# Designing a minibinder against a PAS domain

The surface this minibinder covers belongs to a PAS domain S-box protein from Natrialbaceae. It is a hydrophobic patch formed by strands and neighboring helices, with charged and polar side chains around the rim. The effects discussed here, like the structures, come from computational prediction and may not hold in a real binding experiment.

Target sequence: MTDPSEDTSHVIEDAQFRLLIDKANDGLFLIDPETGQIQGANQTVCDWLGYTKDEVLDMTIFDCQTTFSEPEAWQTFVQRVRDENGVQIKNKIQTDTGSMISVEGSISVVSVDGSDYVVAIPRLLSDQE

Starting binder, 63 residues: PRSYRERYRRVMRLLERIEERGEVYSDEQLLNILIVGYAFMEFFGGTPRERELLRRVEERRRQ

The predicted pose of the binder on its target:
Amino acid sequence: MTDPSEDTSHVIEDAQFRLLIDKANDGLFLIDPETGQIQGANQTVCDWLGYTKDEVLDMTIFDCQTTFSEPEAWQTFVQRVRDENGVQIKNKIQTDTGSMISVEGSISVVSVDGSDYVVAIPRLLSDQE
Amino acid sequence: PRSYRERYRRVMRLLERIEERGEVYSDEQLLNILIVGYAFMEFFGGTPRERELLRRVEERRRQ
Repeated sequence: MTDPSEDTSHVIEDAQFRLLIDKANDGLFLIDPETGQIQGANQTVCDWLGYTKDEVLDMTIFDCQTTFSEPEAWQTFVQRVRDENGVQIKNKIQTDTGSMISVEGSISVVSVDGSDYVVAIPRLLSDQE
Repeated sequence: PRSYRERYRRVMRLLERIEERGEVYSDEQLLNILIVGYAFMEFFGGTPRERELLRRVEERRRQ
């Protein structure tokens, strides 16, 4: 239901967390809201991209998607995510070979212990068929 | 930068405080703490104790 803009928030739900831990079907990124630096990722998303966790730790979101090409555009998007209390978006992520993978996922900003994090939970759109 | 290991340690200490001292958080905030903790543990490698801590906090939240 994507009717009025005031009702478009997409907070992280308990069922998503359980599936993430138990099944690992969805990807997970923990991203710095100011710099786009990847601070955390699960094995699932690393496998999709073709990078090791150590390699992903050294990346920014600018290295693995093309929608945001610089920190200012990222920061503007993050402010939208804050203002809308989460968003659901479609995107393409770029693998280590340059291939593009279509994903859909929730993006939220969460605060933990005085620090903000962008949490992205992408799911492969291969199911769109 | 790689200094995010400090943030990981703070989140693990927060989970310890929740488990040991019963600090009160909303269900939504507790879920956020769990997700961030899980993401960090997947990235940096969590000890068995840290993994069990996260599981106990999650289990308590659902009760």

The binder's second helix lies across target Phe17, Leu28 and Leu30 and reaches toward Leu57. Its first helix meets target Gln39, Asp113 and Tyr117, and its third faces target Asp14 and Arg18. Every replacement is made in the binder, and each mutant is compared with the parent sequence, meaning the best design so far.

## Phe40 to Thr

Binder Phe40 rests against target Leu30, Gln39 and Tyr117. What happens when the ring gives way to a small, polar threonine?

Result: The mutant is predicted to bind more weakly. Thr40 only grazes target Leu30 and Gln39, and is probably too short to fill the space. The parent sequence stays.

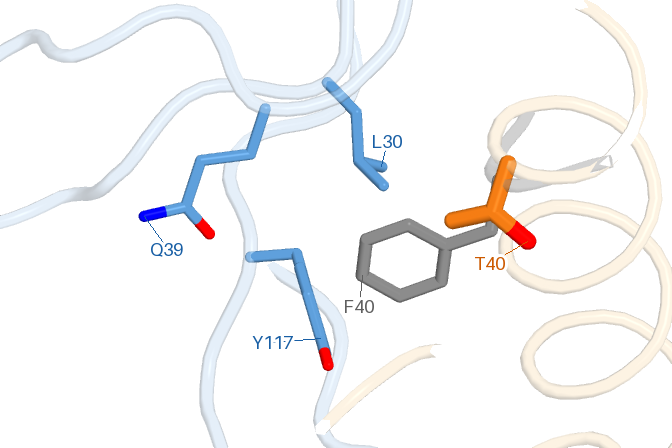
Phe40 to Thr beside target Leu30, Gln39 and Tyr117, with the old side chain gray, the new one orange and target residues blue. Dashes in these pictures mark polar contacts in a single prediction; the discussion ignores those that don't recur across predictions.

## Phe43 to Tyr

Binder Phe43 sits in a pocket lined by target Gln39, Gly40, Ala41, Lys53, Val56 and Leu57. What does an added hydroxyl do?

Result: Predicted binding is weaker, so Phe43 remains. The binder shifts, Tyr43 touches only target Leu57, and binder Phe44 loses its hold on that leucine. The pocket seems to lack room for the hydroxyl.

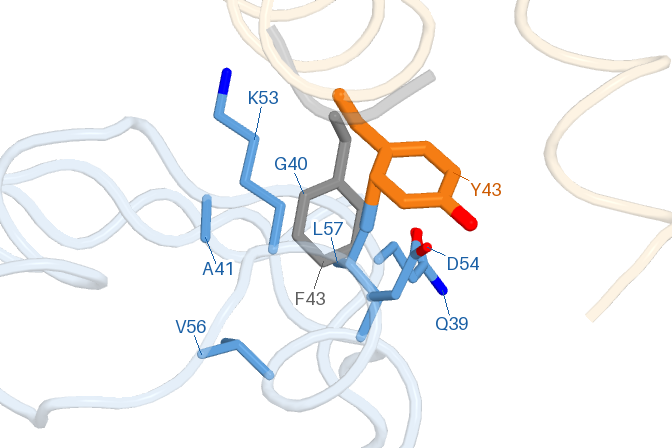
Phe43 to Tyr with target Gln39, Ala41, Lys53, Val56 and Leu57.

## Ile35 to His and Phe43 to Tyr

Binder Ile35 nestles against target Ile12, Phe17 and Val119. How does histidine fare there, combined with tyrosine in the Phe43 pocket?

Result: The pair is predicted to bind far more weakly and is dropped. No reliable binding arrangement emerges. Tyr43 alone costs less, which suggests that a polar ring among these hydrophobic neighbors adds a penalty of its own.

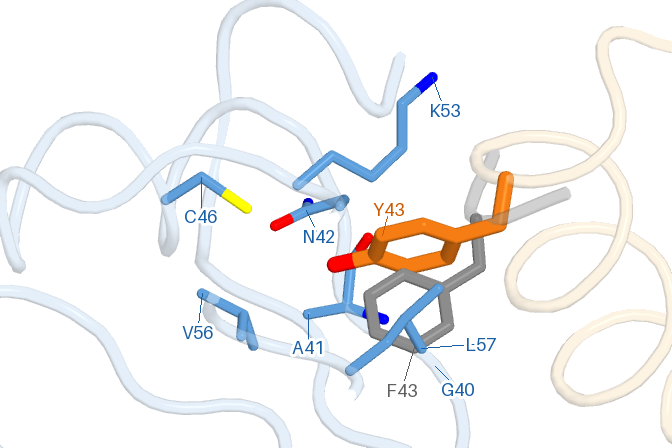
Phe43 to Tyr in the double mutant, with target Gly40, Ala41, Lys53, Val56 and Leu57.

## Ile35 to Phe and Phe43 to Asn

At the same two hydrophobic sites, what follows if binder Ile35 grows into an aromatic ring while Phe43 becomes a small amide?

Result: This mutant is expected to bind more weakly and is set aside. Phe35 trades target Ile12 and Phe17 for Leu28 and Ile121, keeping Val119. Asn43 hydrogen-bonds to the backbone of target Gln39 and Ala41 but leaves Lys53 and Val56. Lost packing may outweigh the new bonds, though the blame cannot be divided.

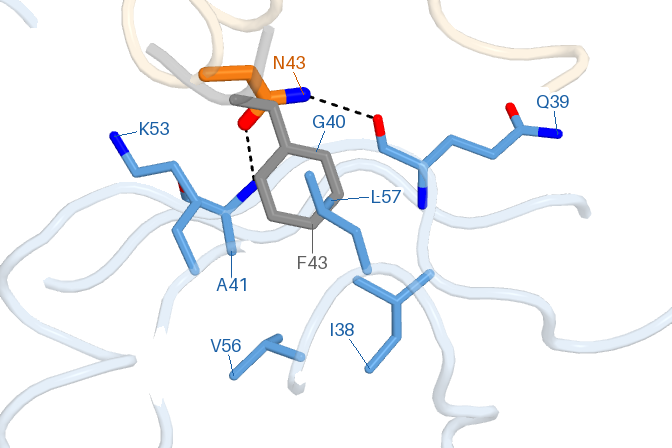
Phe43 to Asn with target Gln39, Gly40, Ala41 and Leu57.

## Arg17 to Ile

Binder Arg17, in the first helix, makes no lasting contact with the target. What should we expect from isoleucine?

Result: The mutant is predicted to bind far more weakly, with no dependable placement on the target, so Arg17 stays. The contacts do not explain this. The arginine may support the binder's fold or offer favorable charge near target Asp113.

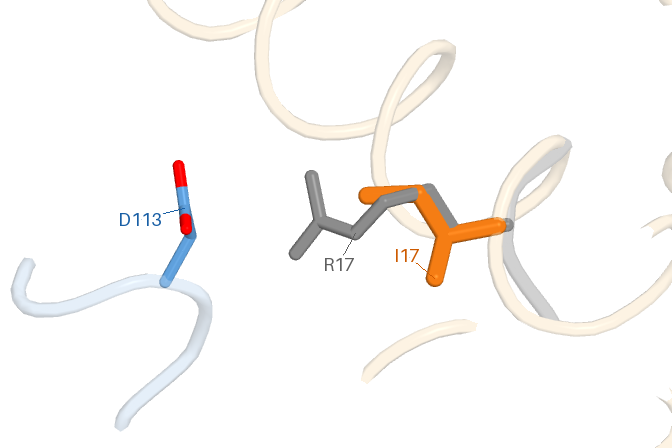
Arg17 to Ile near target Asp113, with the mutant laid onto the parent's pose.

## Glu58 to Asp

Binder Glu58 leans on target Phe17 and Arg18 and forms a salt bridge with the arginine, while lying near the like charge of target Asp14. How does a shorter acid compare?

Result: The mutant is predicted to bind more tightly and becomes the parent sequence. Asp58 keeps the salt bridge, gives up the packing and remains close to target Asp14. The shorter, less flexible side chain may hold the bridge at less cost, but the contacts show no clear gain.

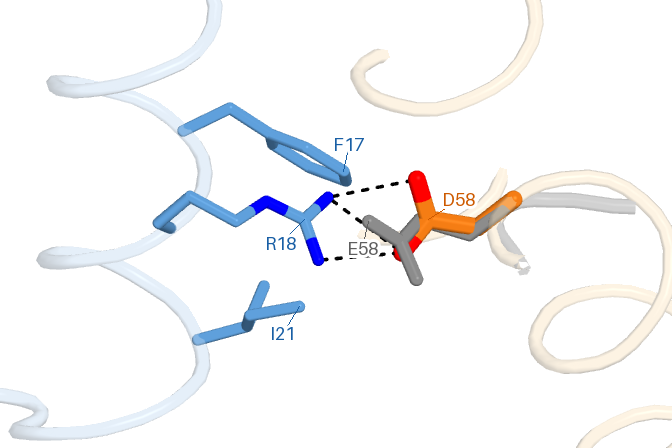
Glu58 to Asp with target Phe17, Arg18 and Ile21.

## Glu28 to Gln and Met41 to Ile

Neither binder Glu28 nor Met41, both in the second helix, touches the target consistently. What comes of neutralizing one and branching the other?

Result: Predicted binding is tighter, and both replacements join Asp58 in the parent sequence. Gln28 hydrogen-bonds to the backbone of target Ile12, Ile41 makes no regular contact, and binder Ile35 exchanges target Val119 for Leu28. The new bond and the loss of negative charge near an acidic stretch are plausible reasons, but neither replacement is tested alone.

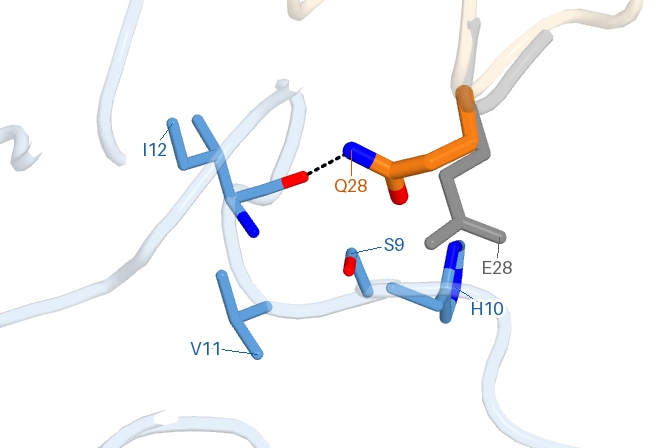
Glu28 to Gln with target His10, Val11 and Ile12.

## Gln28 to Tyr and Arg61 to His

Binder Gln28 bonds to the backbone of target Ile12. Binder Arg61 forms a salt bridge with target Asp14, near the like charge of Arg18. How do rings serve at these positions?

Result: The double mutant is predicted to bind more weakly, leaving the parent sequence unchanged. Tyr28 rests on target Val11 without the backbone bond, and His61 makes a hydrogen bond to Asp14 in place of the salt bridge. Either loss could be responsible.

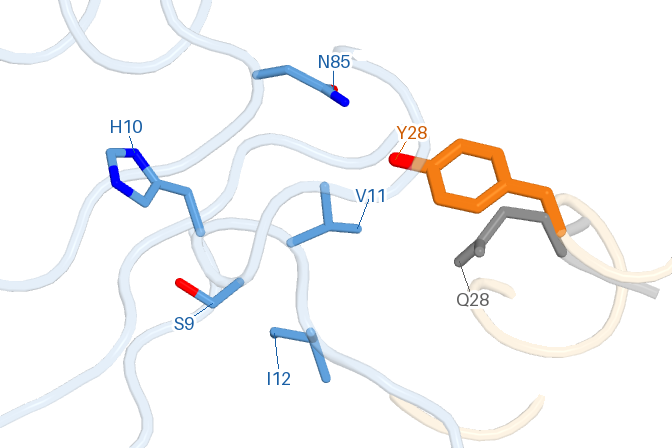
Gln28 to Tyr with target His10, Val11 and Ile12.

## Arg7 to Gln and Phe43 to Met

In the parent sequence, binder Arg7 hydrogen-bonds to target Gln39 and lies against Ser115 and Tyr117, while Phe43 fills the pocket by target Leu57. What do glutamine and methionine bring?

Result: The pair is predicted to bind about as tightly and is not adopted. Gln7 merely brushes the arginine's partners. Met43 keeps target Gly40, Ala41, Lys53 and Leu57, suggesting that a flexible hydrophobic chain can stand in for the ring.

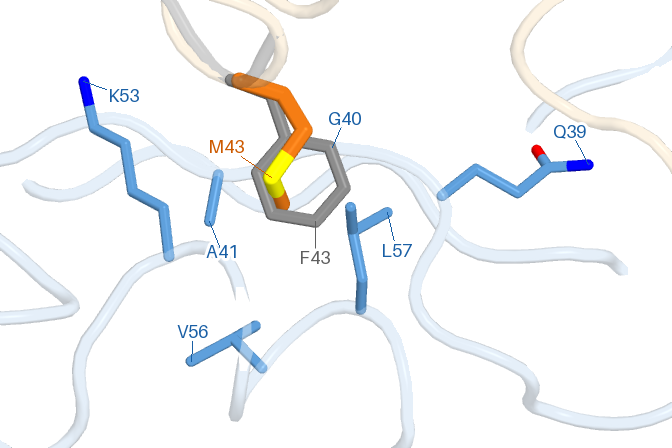
Phe43 to Met with target Gly40, Ala41, Lys53 and Leu57.

## Arg7 to Lys and Leu34 to Gly

Binder Arg7 touches target Gln39, Ser115 and Tyr117, and binder Leu34 covers target Phe17. What if the first keeps its charge and the second loses its side chain?

Result: The prediction is for weaker binding, and neither is kept. Lys7 retains only target Tyr117, Gly34 hardly reaches Phe17, and binder Ile35 slips off target Leu20 and Leu28. Glycine is the likelier cause, since it removes packing and tends to destabilize helices, but it is not isolated.

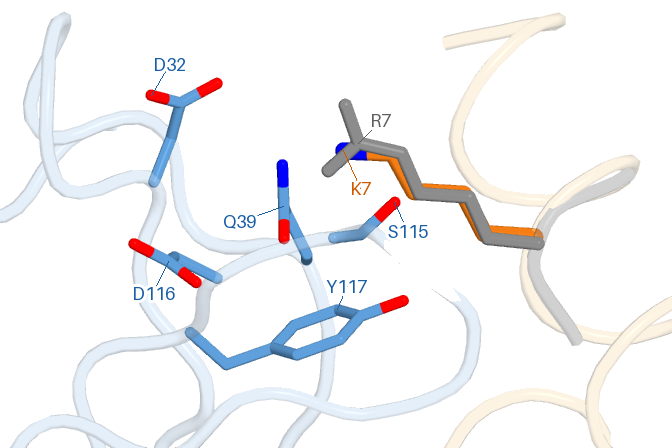
Arg7 to Lys with target Gln39, Ser115 and Tyr117.

## Arg7 to Gln

What does glutamine do by itself in place of binder Arg7, with its bond to target Gln39 and packing on Ser115 and Tyr117?

Result: Predicted binding is essentially unchanged, and Arg7 stays. Gln7 makes only glancing contact, while binder Arg17 gains a salt bridge to target Asp113. Either the lost contacts matter little or the new bridge offsets them.

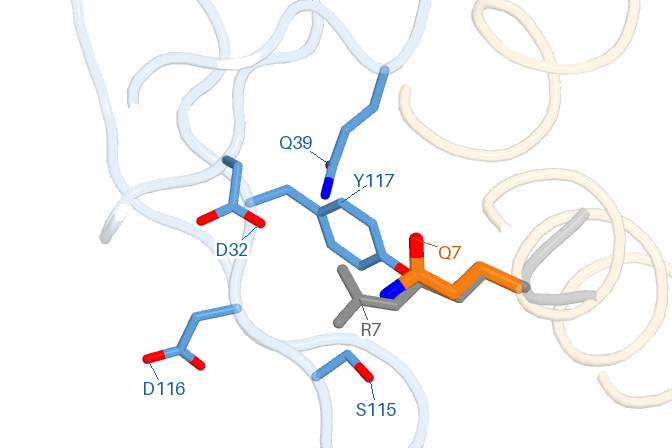
Arg7 to Gln with target Gln39, Ser115 and Tyr117.

## Ser26 to Pro

Binder Ser26 lies in the loop before the second helix, with no persistent target contact. What does a rigid proline do here?

Result: The mutant is expected to bind about as well and is not carried forward. Pro26 also stays clear of the target, and the loop apparently accommodates it.

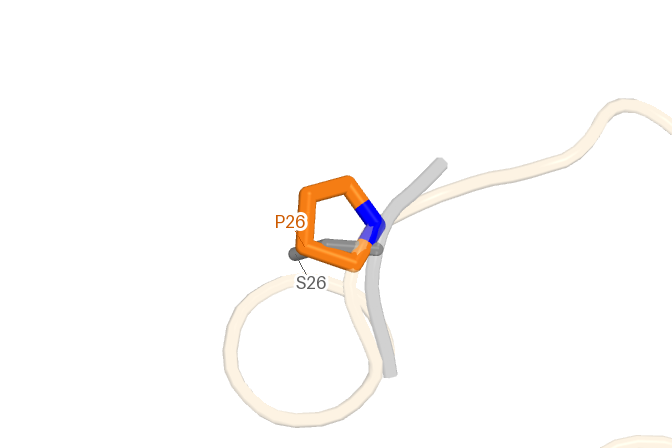
Ser26 to Pro, with no target residue close enough to be drawn.

## Glu42 to Asp

Binder Glu42 lies against target Asn42, and its backbone hydrogen-bonds to target Lys53. What does shortening this acid do?

Result: The mutant is predicted to bind more weakly, so Glu42 remains. Asp42 keeps both contacts and adds a salt bridge to target Lys53 and a bond to the backbone of Gln43. These gains leave the outcome unexplained, although aspartate's poorer helix propensity could contribute.

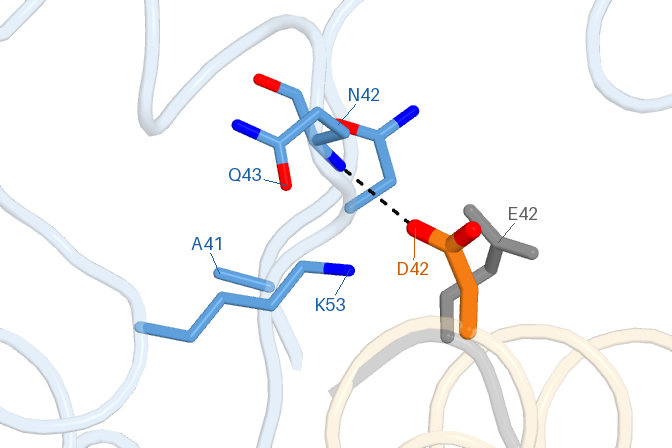
Glu42 to Asp with target Asn42, Gln43 and Lys53.

## Arg62 to Asp

Binder Arg62 sits near target Arg18, positive beside positive. What follows from reversing its charge?

Result: Weaker binding is predicted, and the replacement is dropped. Asp62 forms no stable contact, so the repulsion goes without a salt bridge appearing. Another acid near binder Asp58 and target Asp14 may be unfavorable, though the contacts cannot settle this.

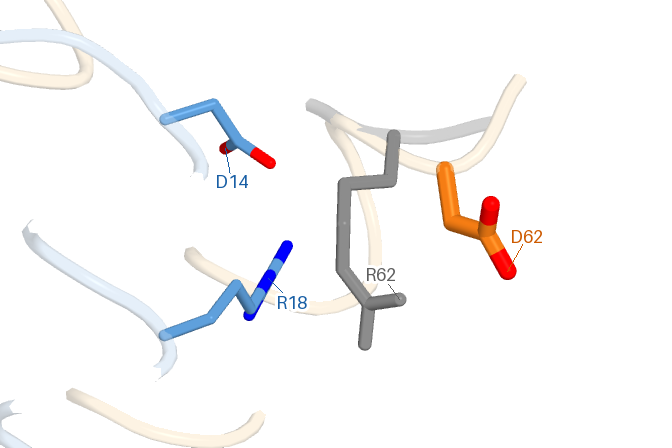
Arg62 to Asp with target Asp14 and Arg18.

## Phe40 to Met

Binder Phe40 still touches target Leu30, Gln39 and Tyr117. How does a long, flexible hydrophobic chain compare?

Result: Predicted binding stays about level, and Phe40 is retained. Met40 holds on to target Leu30 and Tyr117. Set beside threonine, this suggests that the site needs hydrophobic reach more than an aromatic ring.

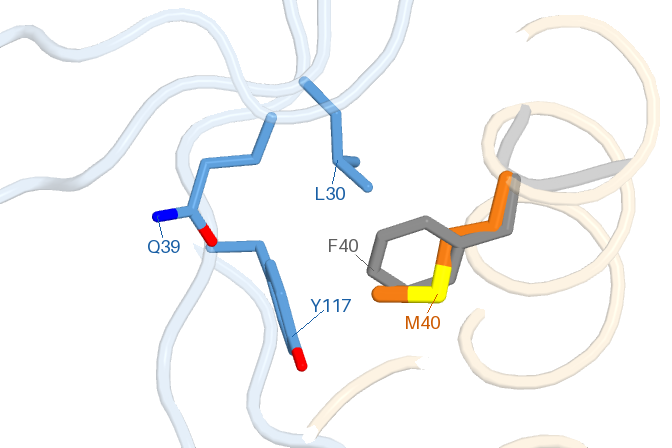
Phe40 to Met with target Leu30, Gln39 and Tyr117.

## Phe43 to Leu

Binder Phe43 spans its pocket from target Gln39 and Ala41 to Val56 and Leu57. How does leucine fit?

Result: The mutant is predicted to bind about as tightly, so the parent sequence stands. Leu43 keeps all the ring's partners and adds a backbone-to-backbone hydrogen bond with target Ala41. A nonpolar side chain that fits appears to be enough.

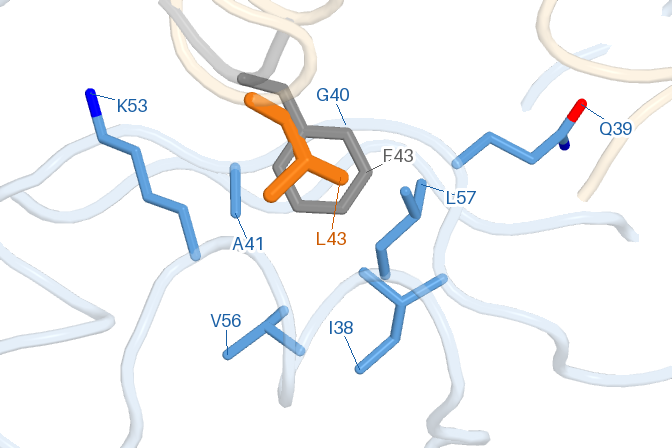
Phe43 to Leu with target Gln39, Ala41, Lys53, Val56 and Leu57.

## Arg61 to Asn

Binder Arg61 is attracted to target Asp14 but sits near the like charge of Arg18. What is the net effect of a short, neutral amide?

Result: This mutant is predicted to bind more weakly and is discarded. Asn61 scarcely reaches target Asp14. As the histidine mutant also suggests, the salt bridge seems worth more than the repulsion costs.

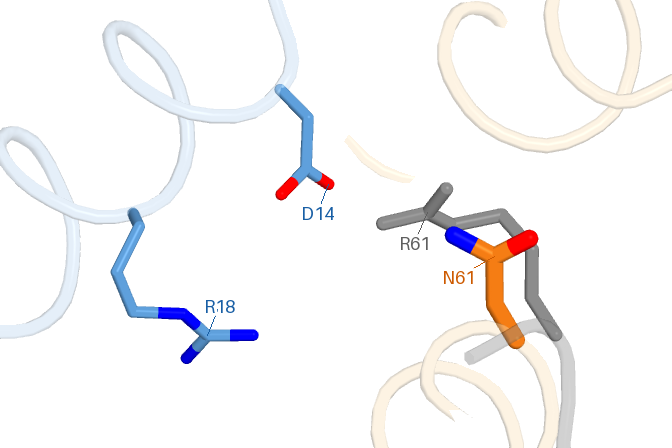
Arg61 to Asn with target Asp14 and Arg18.

## Arg10 to Glu and Phe40 to Ser

Binder Arg10 forms a salt bridge with target Asp113, and Phe40 lies on target Leu30, Gln39 and Tyr117. What happens when one reverses charge and the other shrinks?

Result: The pair is expected to bind more weakly, and neither is kept. Glu10 loses the bridge, though binder Arg17 picks up target Asp113, and Ser40 only skims Leu30. The shortfall at position 40 echoes threonine, but the charge reversal may also contribute.

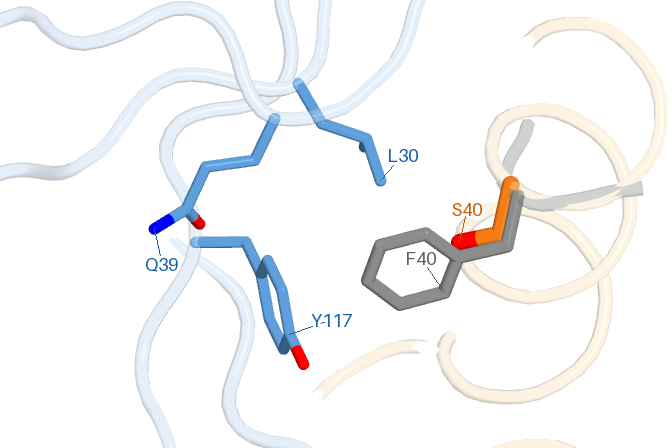
Phe40 to Ser with target Leu30, Gln39 and Tyr117.

## Arg7 to His

Binder Arg7 bonds to target Gln39 and rests on Ser115 and Tyr117. What does histidine make of this spot?

Result: Predicted binding is much the same, and Arg7 remains. His7 hydrogen-bonds to target Tyr117 instead. This rim position seems to accept different polar side chains.

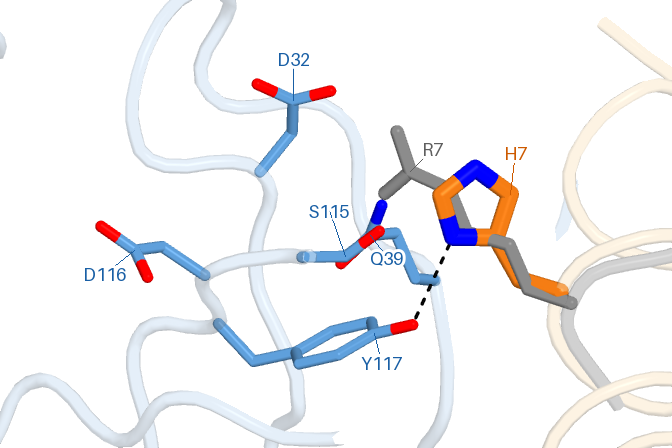
Arg7 to His with target Gln39, Ser115 and Tyr117.

## What this target wants from a binder

The best design carries Glu28 to Gln, Met41 to Ile and Glu58 to Asp. It is predicted to bind far more tightly than the starting binder, with a confidently modelled interface.

Final binder: PRSYRERYRRVMRLLERIEERGEVYSDQQLLNILIVGYAFIEFFGGTPRERELLRRVDERRRQ

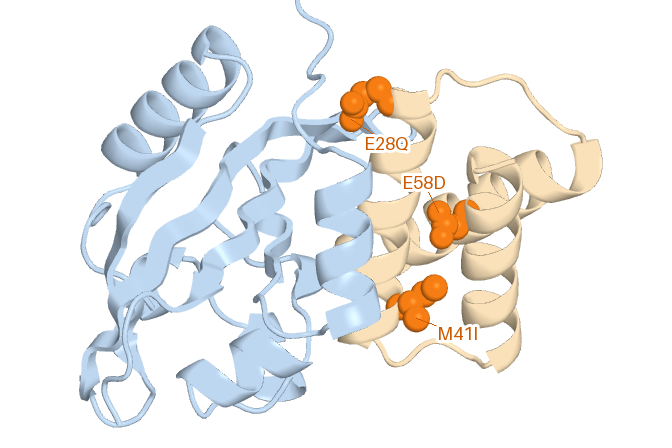
The final complex, with the target pale blue, the binder pale orange and side chains that differ from the start as orange spheres.

The predictions favor a hydrophobic second helix, with binder Leu31, Leu34, Ile35 and Tyr38 around target Phe17, and Val36 and Ala39 over target Leu30. Binder position 40 needs hydrophobic reach, which Phe or Met supplies. Position 43 accepts Phe or Leu, and apparently Met, but disfavors Tyr. Mutants with small polar residues at either site, His or Phe at 35, or Gly at 34 all fare worse in prediction, although most carry a second replacement.

At the rim, the predictions favor binder Asp58 facing target Arg18 and Arg61 facing target Asp14. They also favor Gln28, bonded to the backbone of target Ile12, in combination with Ile41. Binder positions 7 and 26 allow some freedom. Replacing binder Arg17 with Ile, or Glu42 or Arg62 with Asp, is predicted to weaken binding, even though the contacts give little warning.